Nanobody design against a RelE/StbE toxin

The target is the RelE/StbE replicon stabilization toxin of a Candidatus Saccharibacteria bacterium, possibly a single domain of it.

Target sequence: MKAKLVFTKKAQKELGRLDAQTRKRIAIKLQYYLEQEKPLEHARPLVHSSLGSFRFRVGHYRIAFDKEGSKYVVVSVIHRKNAYKK

Starting nanobody, numbered sequentially along the chain rather than by an antibody scheme: QVQLVESGGGSVQAGGSLRLSCAASGSTLTPQNLGWFRQAPGKEREGVAALLRFLRDTYYANSVKGRFTVSLDNAKNTVYLQMNSLKPEDTALYYCAADLVVRRRLLRPETYAYWGQGTQVTVSA

All structures and binding outcomes here are computed predictions, and none has been measured in an experiment.

Design 1. With Leu29Pro and Gln32Glu in the nanobody's CDR1, predicted binding is reduced. The model cannot place either this variant or the starting design reliably on the target, so there are no contacts to compare. Proline restricts the backbone and removes its hydrogen-bond donor, while glutamate turns a neutral amide into a negative charge, and either change could be responsible. The starting design remains the current lead.

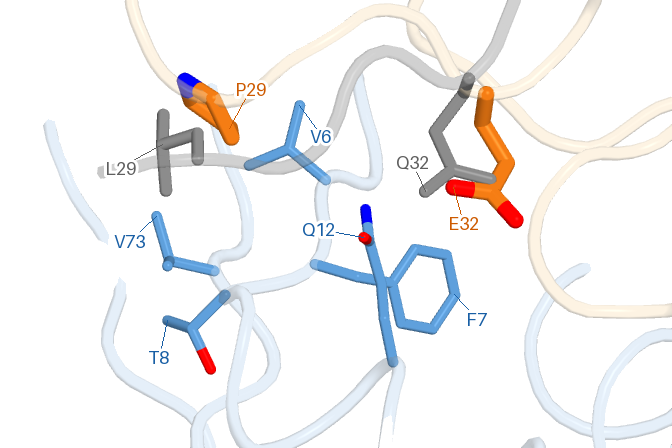
Leu29Pro and Gln32Glu near target Val6, Phe7, Thr8 and Gln12, with old side chains in gray, new ones in orange and target residues in blue. Dashes in these pictures mark polar contacts in a single prediction; the discussion ignores those that don't recur across predictions.

Design 2. Thr30Phe in CDR1 and Val101Tyr in CDR3 together are expected to hurt. Both mutations replace a small, branched side chain with an aromatic ring that needs much more room. There is still no dependable pose, so crowding is only a guess, and neither mutation is kept.

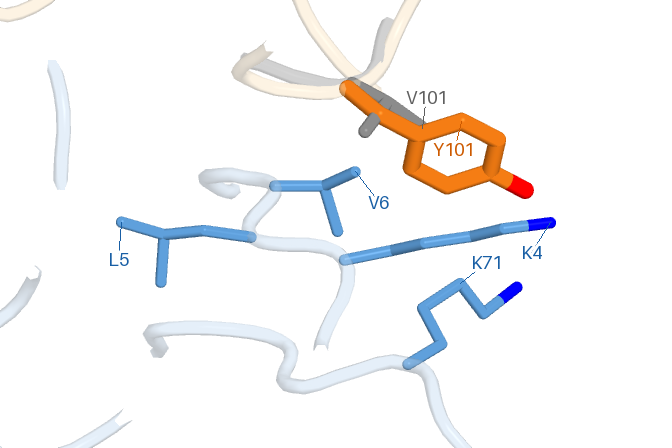
Val101Tyr with target Lys4, Leu5, Val6 and Lys71.

Design 3. Arg53Asn, in CDR2, comes out ahead in the prediction. The nanobody now takes up a defined position, in which Asn53 lies against Gln12, on a helix of the target, and hydrogen-bonds to it. Asparagine and glutamine both carry amides that can donate and accept hydrogen bonds, so they make natural partners. The short, neutral side chain probably fits here better than a long, positive one. This design becomes the current lead.

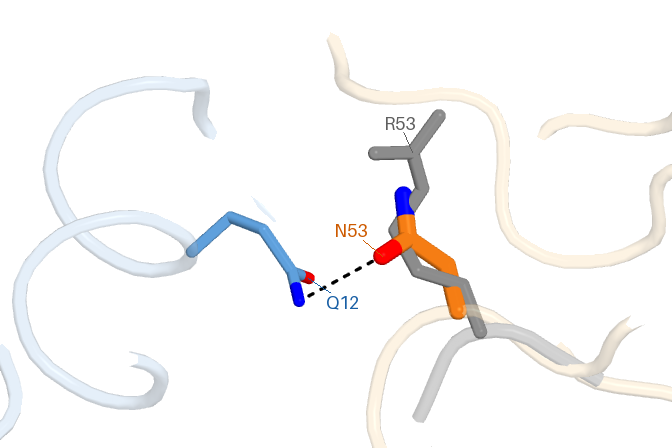
Arg53Asn with target Gln12.

Design 4. Thr30Met in CDR1 leaves predicted binding essentially unchanged. In the current lead, Thr30 makes a backbone-to-backbone hydrogen bond with target Phe7, reaches the backbone of target Thr8 and Lys9 with its hydroxyl, and rests against target Gln12. Methionine keeps the bond to Phe7 and the contact with Gln12. It has no hydroxyl, but lies along Lys9 instead, and this added packing may offset the lost hydrogen bonds. Thr30 stays.

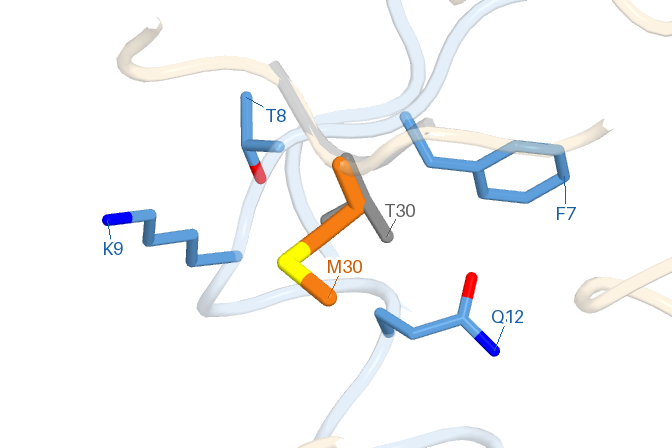
Thr30Met with target Phe7, Thr8, Lys9 and Gln12.

Design 5. Arg56Glu, in CDR2, makes no real difference to predicted binding. The nanobody's Arg56 lies against Arg23 on a target helix, and glutamate converts this pairing of like charges into a salt bridge. That looks attractive, but a salt bridge exposed to water often gains little, because both partners are already well solvated. This may be the case here, and the mutation is not carried forward.

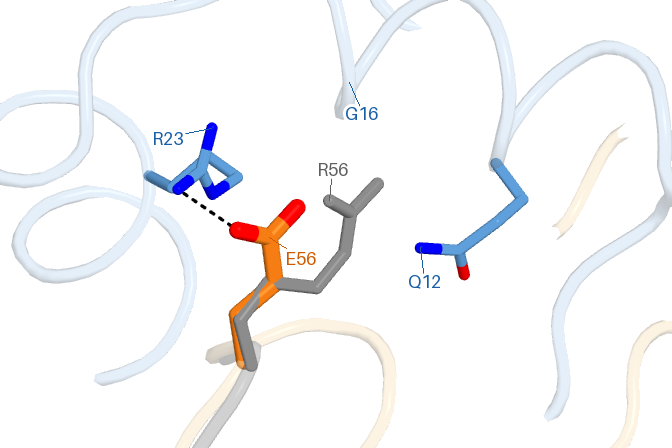
Arg56Glu with target Gln12, Gly16 and Arg23.

Design 6. The CDR1 variant Gln32Asn is expected to be a weaker binder. Gln32 does two jobs in the current lead, leaning on the ring of target Phe7 and hydrogen-bonding to target Gln12. With asparagine, the model no longer settles on a pose. The amide is the same but sits one carbon closer to the backbone, which suggests that the position needs glutamine's reach. Gln32 is retained.

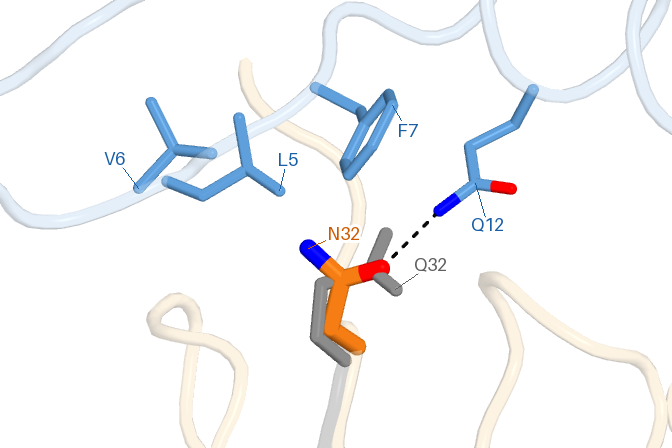
Gln32Asn with target Leu5, Val6, Phe7 and Gln12.

Design 7. With Leu29Val in CDR1, the nanobody comes out behind in the prediction. Leu29 sits against Val6 on a target strand and Thr8 in the loop that follows, whereas the valine variant cannot be placed with confidence. Valine is also hydrophobic, but it is shorter and branches next to the backbone, so it probably cannot cover the same patch. The current lead keeps Leu29.

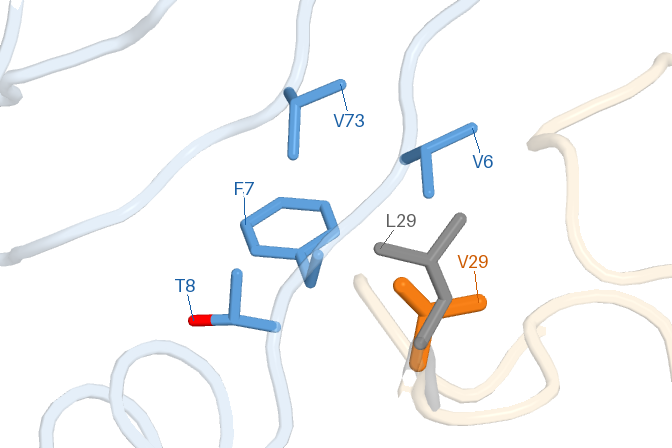
Leu29Val with target Val6, Phe7, Thr8 and Val73.

Design 8. Thr30Ile in CDR1 and Phe54Gln in CDR2 greatly reduce predicted binding. No reliable pose remains. In the current lead, Phe54 covers a hydrophobic patch formed by target Leu5, Phe7, Leu15 and Ala27, where a polar amide would find few partners. Isoleucine removes the hydroxyl at position 30, but so does methionine in design 4, at no predicted cost. That makes Phe54Gln the likelier cause, although isoleucine's branched shape could also matter. Both mutations are dropped.

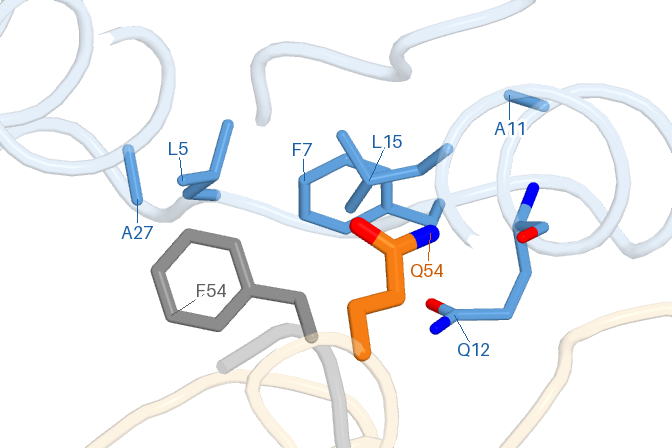
Phe54Gln, laid onto the earlier design's pose, with target Leu5, Phe7, Leu15 and Ala27.

Design 9. Val102Thr, in CDR3, is expected to hurt a great deal. Val102 pairs its backbone with that of Leu5 on a target strand, and its side chain nestles against the same residue. With threonine, the placement of the whole nanobody becomes uncertain. The two side chains have nearly the same shape and differ by a hydroxyl in place of a methyl group. The likely lesson is that this spot must stay nonpolar, since a hydroxyl next to leucine gives up water without gaining a partner. Val102 stays.

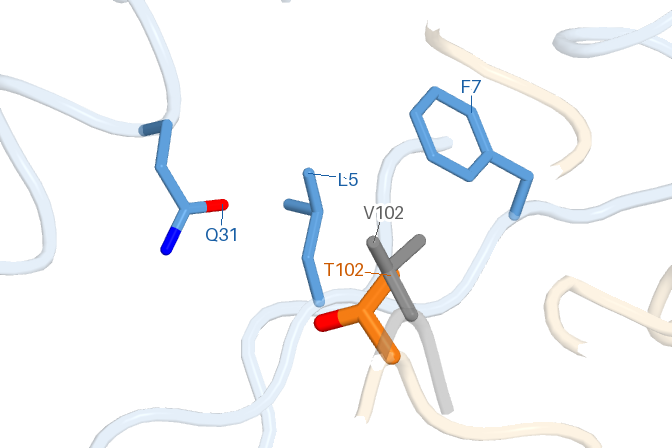
Val102Thr with target Leu5, Phe7 and Gln31.

Design 10. Combining Phe54Leu and Arg56Met in CDR2 improves predicted binding. Leu54 keeps the contacts with target Phe7 and Ala27 but gives up those that phenylalanine makes with Leu5 and Leu15. Met56 has no lasting contact with the target, where arginine lay against target Arg23. Contacts are only lost at these positions, so they do not explain the gain. A smaller hydrophobic residue may seat the loop better, or removing a positive charge may help, though design 5 removes that charge without benefit. Both mutations enter the current lead.

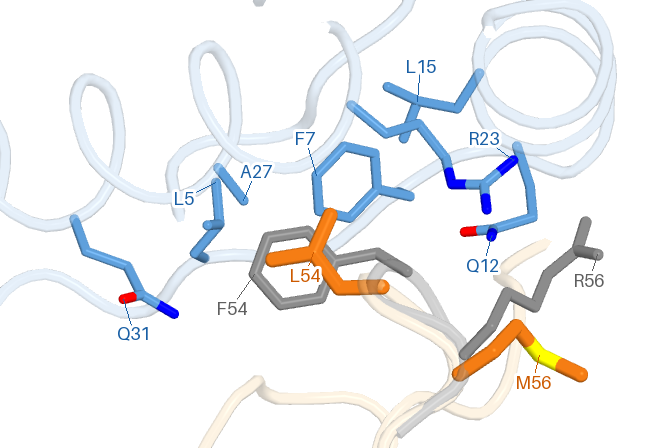
Phe54Leu and Arg56Met with target Leu5, Phe7, Leu15, Arg23 and Ala27.

Design 11. Ser27Ile in CDR1 with Asn53Met in CDR2 comes out far behind in the prediction. In the current lead, the backbone of Ser27 hydrogen-bonds to target Lys9 and the side chain of Asn53 to target Gln12. The variant has no well-defined pose. Methionine cannot reproduce the amide pairing gained in design 3, which is a plausible cause, but the bulkier Ile27 might also disturb CDR1. Neither mutation is kept.

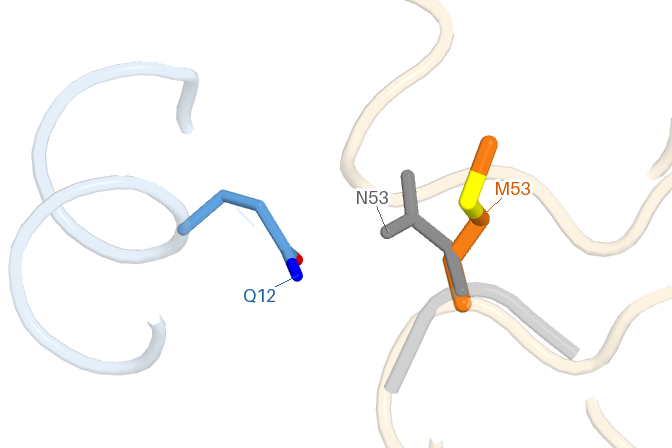
Asn53Met, laid onto the earlier design's pose, with target Gln12.

Design 12. With Leu55Gln in CDR2 and Leu100Phe in CDR3, the nanobody is expected to be a much weaker binder. Before the change, Leu55 rests on Lys24 and Ala27 of a target helix, and Leu100 only grazes target Leu5 and Val6. Afterwards the model finds no convincing arrangement. Glutamine puts a long polar side chain on that helix, and phenylalanine adds bulk close to the Val102 backbone pairing. Their effects cannot be separated, and the current lead stands.

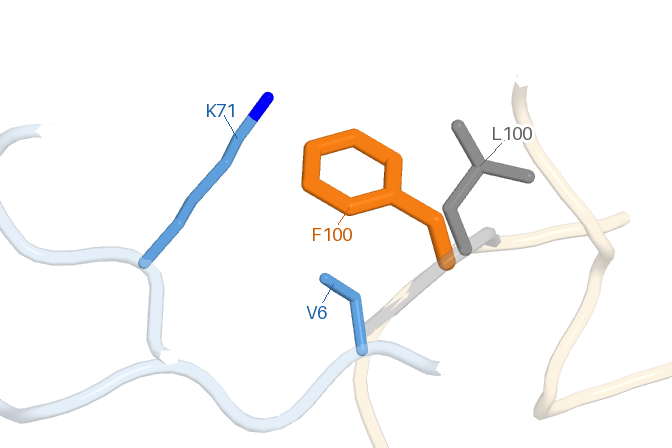
Leu100Phe, laid onto the earlier design's pose, with target Val6 and Lys71.

Design 13. Thr30Val and Gln32Asn, both in CDR1, sharply reduce predicted binding. The model loses the pose in which Thr30 bonds to the backbone of target Phe7, Thr8 and Lys9, while Gln32 touches target Phe7 and bonds to Gln12. Gln32Asn is unfavorable by itself in design 6, so it probably accounts for part of the drop. Valine may add to it by removing the hydroxyl without offering methionine's reach toward Lys9. Both mutations are discarded.

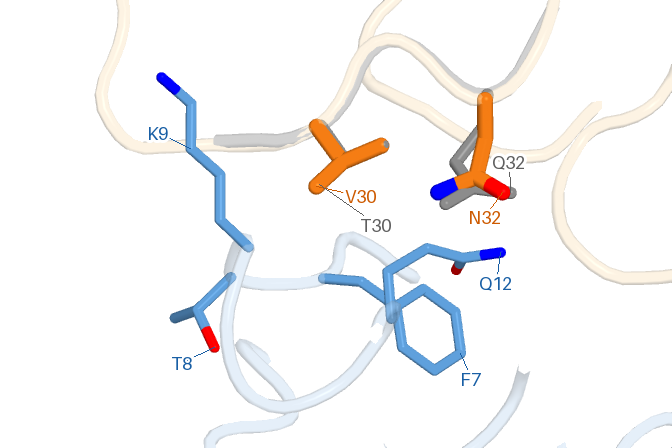
Thr30Val and Gln32Asn with target Phe7, Thr8, Lys9 and Gln12.

Design 14. Leu55Val, in CDR2, is expected to help. Leucine touches both Lys24 and Ala27 on the target, while valine touches only Lys24. No new contact at this position accounts for the gain, but a shorter side chain may let the loop sit more comfortably against the helix. Since it is the only mutation, the predicted improvement belongs to it, and this design becomes the current lead.

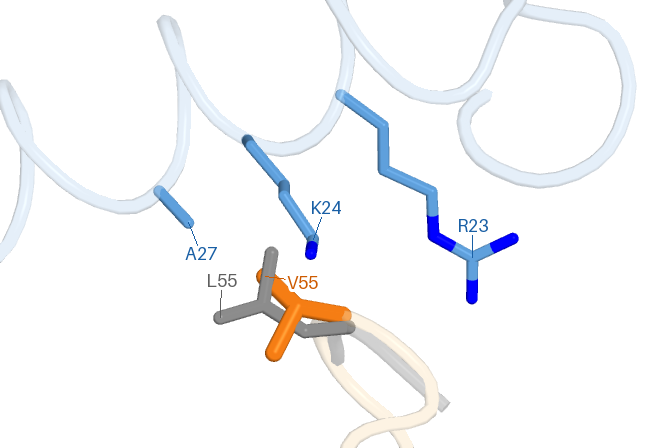
Leu55Val with target Arg23, Lys24 and Ala27.

Design 15. Val55Thr in CDR2 together with Val101Ala in CDR3 is expected to give a stronger binder. Thr55 leaves target Lys24 and just brushes Arg23 and Ala27. Ala101 stays against target Lys4 but loses valine's contact with Val6, and elsewhere the nanobody's Thr30 loses its hydrogen bond to the backbone of target Thr8. These losses do not explain the result. Less bulk at position 101 may ease the approach to the target strand, and a hydroxyl may suit the lightly engaged position 55, but neither mutation is tested alone. The pair is carried into the current lead.

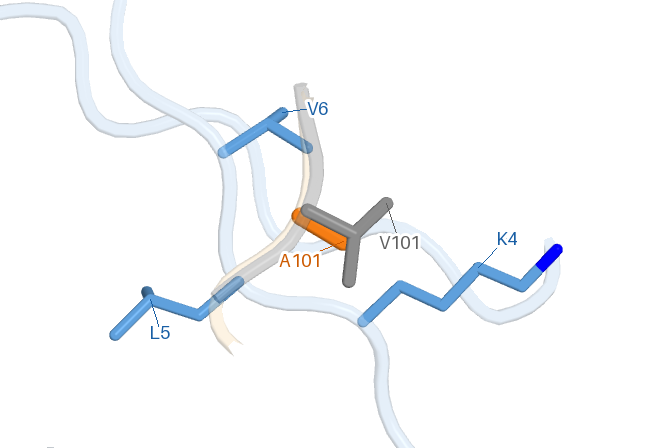
Val101Ala with target Lys4, Leu5 and Val6.

Design 16. With Thr30Met in CDR1 and Arg105Gly in CDR3, predicted binding is about the same. As in design 4, Met30 preserves the backbone bond with target Phe7 and the contact with Gln12, and adds packing against Lys9. Position 105 makes no persistent contact with the target as either arginine or glycine, which fits a minor role at the interface. The current lead is unchanged.

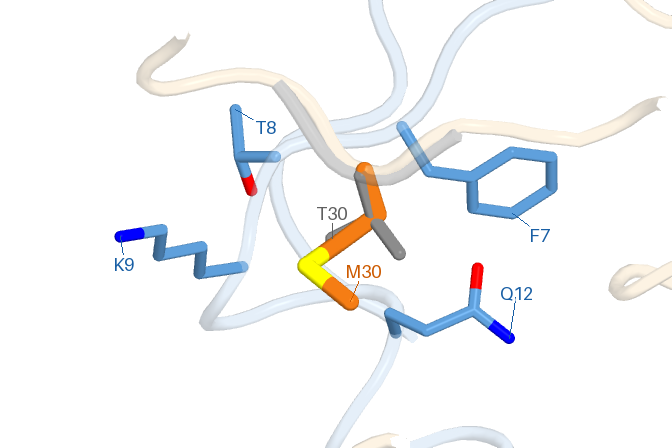
Thr30Met with target Phe7, Thr8, Lys9 and Gln12.

Design 17. Asn53Arg, which restores the starting residue in CDR2, comes out behind in the prediction. In the current lead, Asn53 hydrogen-bonds to target Gln12 through its side chain, and to both Gln12 and Arg23 through its backbone. Arginine still lies against Gln12 but makes none of these bonds. Its length, or its charge near target Arg23, probably keeps the loop from seating closely. The result agrees with design 3, and Asn53 stays.

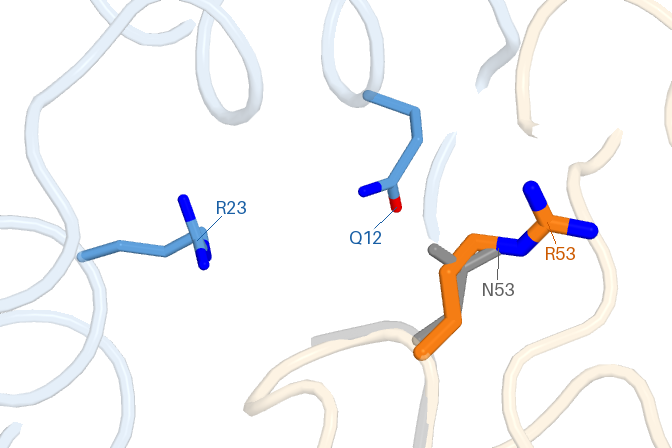
Asn53Arg with target Gln12 and Arg23.

Design 18. Leu54Tyr and Met56Glu, both in CDR2, are expected to hurt considerably. Tyr54 extends leucine's contacts with target Phe7 and Ala27 to Leu5 and Leu15, and Glu56 forms a salt bridge with target Arg23, which methionine hardly reaches. In CDR1, Thr28 gains a backbone pairing with target Lys9, and Thr30 gains packing against Phe7 and Lys9. However, the backbone of position 54 loses its hydrogen bond to Arg23, and the backbone of Asn53 loses its bonds to Gln12 and Arg23. The larger ring may push CDR2 out of place or bury its hydroxyl among hydrophobic residues. Glutamate at 56 is neutral in design 5, which points toward tyrosine without isolating it. Neither mutation is kept.

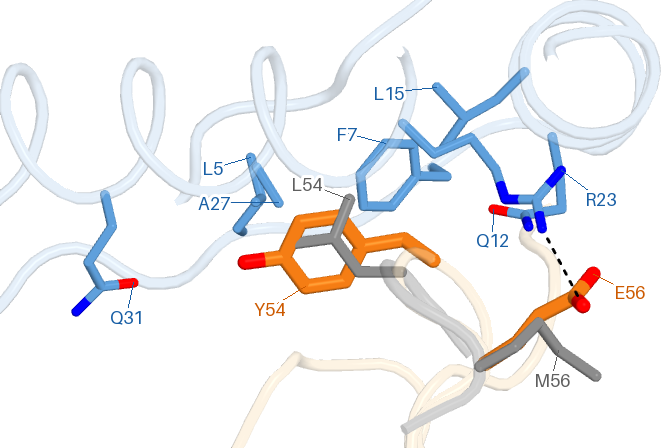
Leu54Tyr and Met56Glu with target Leu5, Phe7, Gln12, Leu15, Arg23 and Ala27.

The best design overall is design 15, which differs from the start by Arg53Asn, Phe54Leu, Leu55Thr, Arg56Met and Val101Ala. It comes out far ahead of the starting nanobody in the prediction, although its modelled interface is only moderately confident.

Final sequence: QVQLVESGGGSVQAGGSLRLSCAASGSTLTPQNLGWFRQAPGKEREGVAALLNLTMDTYYANSVKGRFTVSLDNAKNTVYLQMNSLKPEDTALYYCAADLAVRRRLLRPETYAYWGQGTQVTVSA

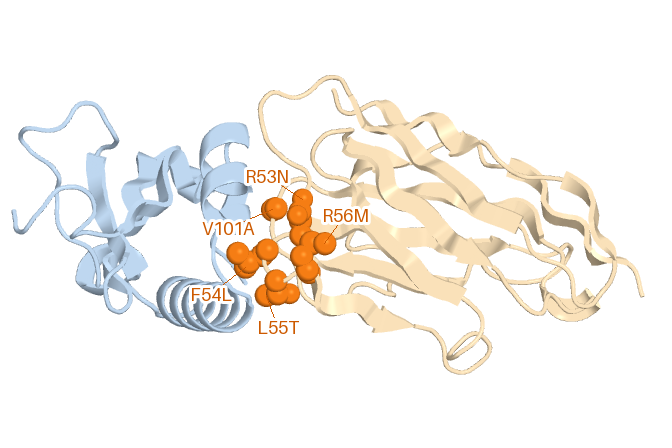
The final complex, with the target in pale blue, the nanobody in pale orange and the side chains that differ from the start as orange spheres.

The predictions favor a binder that grips the target from Lys4 to Thr8 and also engages the helical residues Gln12, Arg23 and Ala27. Backbone pairing runs from nanobody Val102 to target Leu5 and from Thr30 to target Phe7. Around it, the favored side chains are a nonpolar valine at 102, a leucine at 29 to cover target Val6 and Thr8, and a leucine at 54 against target Phe7 and Ala27. Target Gln12 is best met by neutral amides of the right length, glutamine at 32 and asparagine at 53, with the backbone of 53 and 54 bonding to target Arg23. Small residues appear to suit 55 and 101, though the evidence at 101 comes only from paired mutations, and position 30 accepts threonine or methionine.

The predictions argue against shortening Leu29 or Gln32, putting a hydroxyl at 102 or returning arginine to 53. Less certainly, they disfavor glutamine or tyrosine at 54 and added aromatic bulk at 100 or 101. The nanobody's Arg103 remains close to the like charge of target Lys4, and no design tests a change there. Extra contacts, including a salt bridge to target Arg23, do not by themselves improve predicted binding, and the model appears to prefer compact side chains that preserve the hydrogen bonds to target Gln12 and Arg23.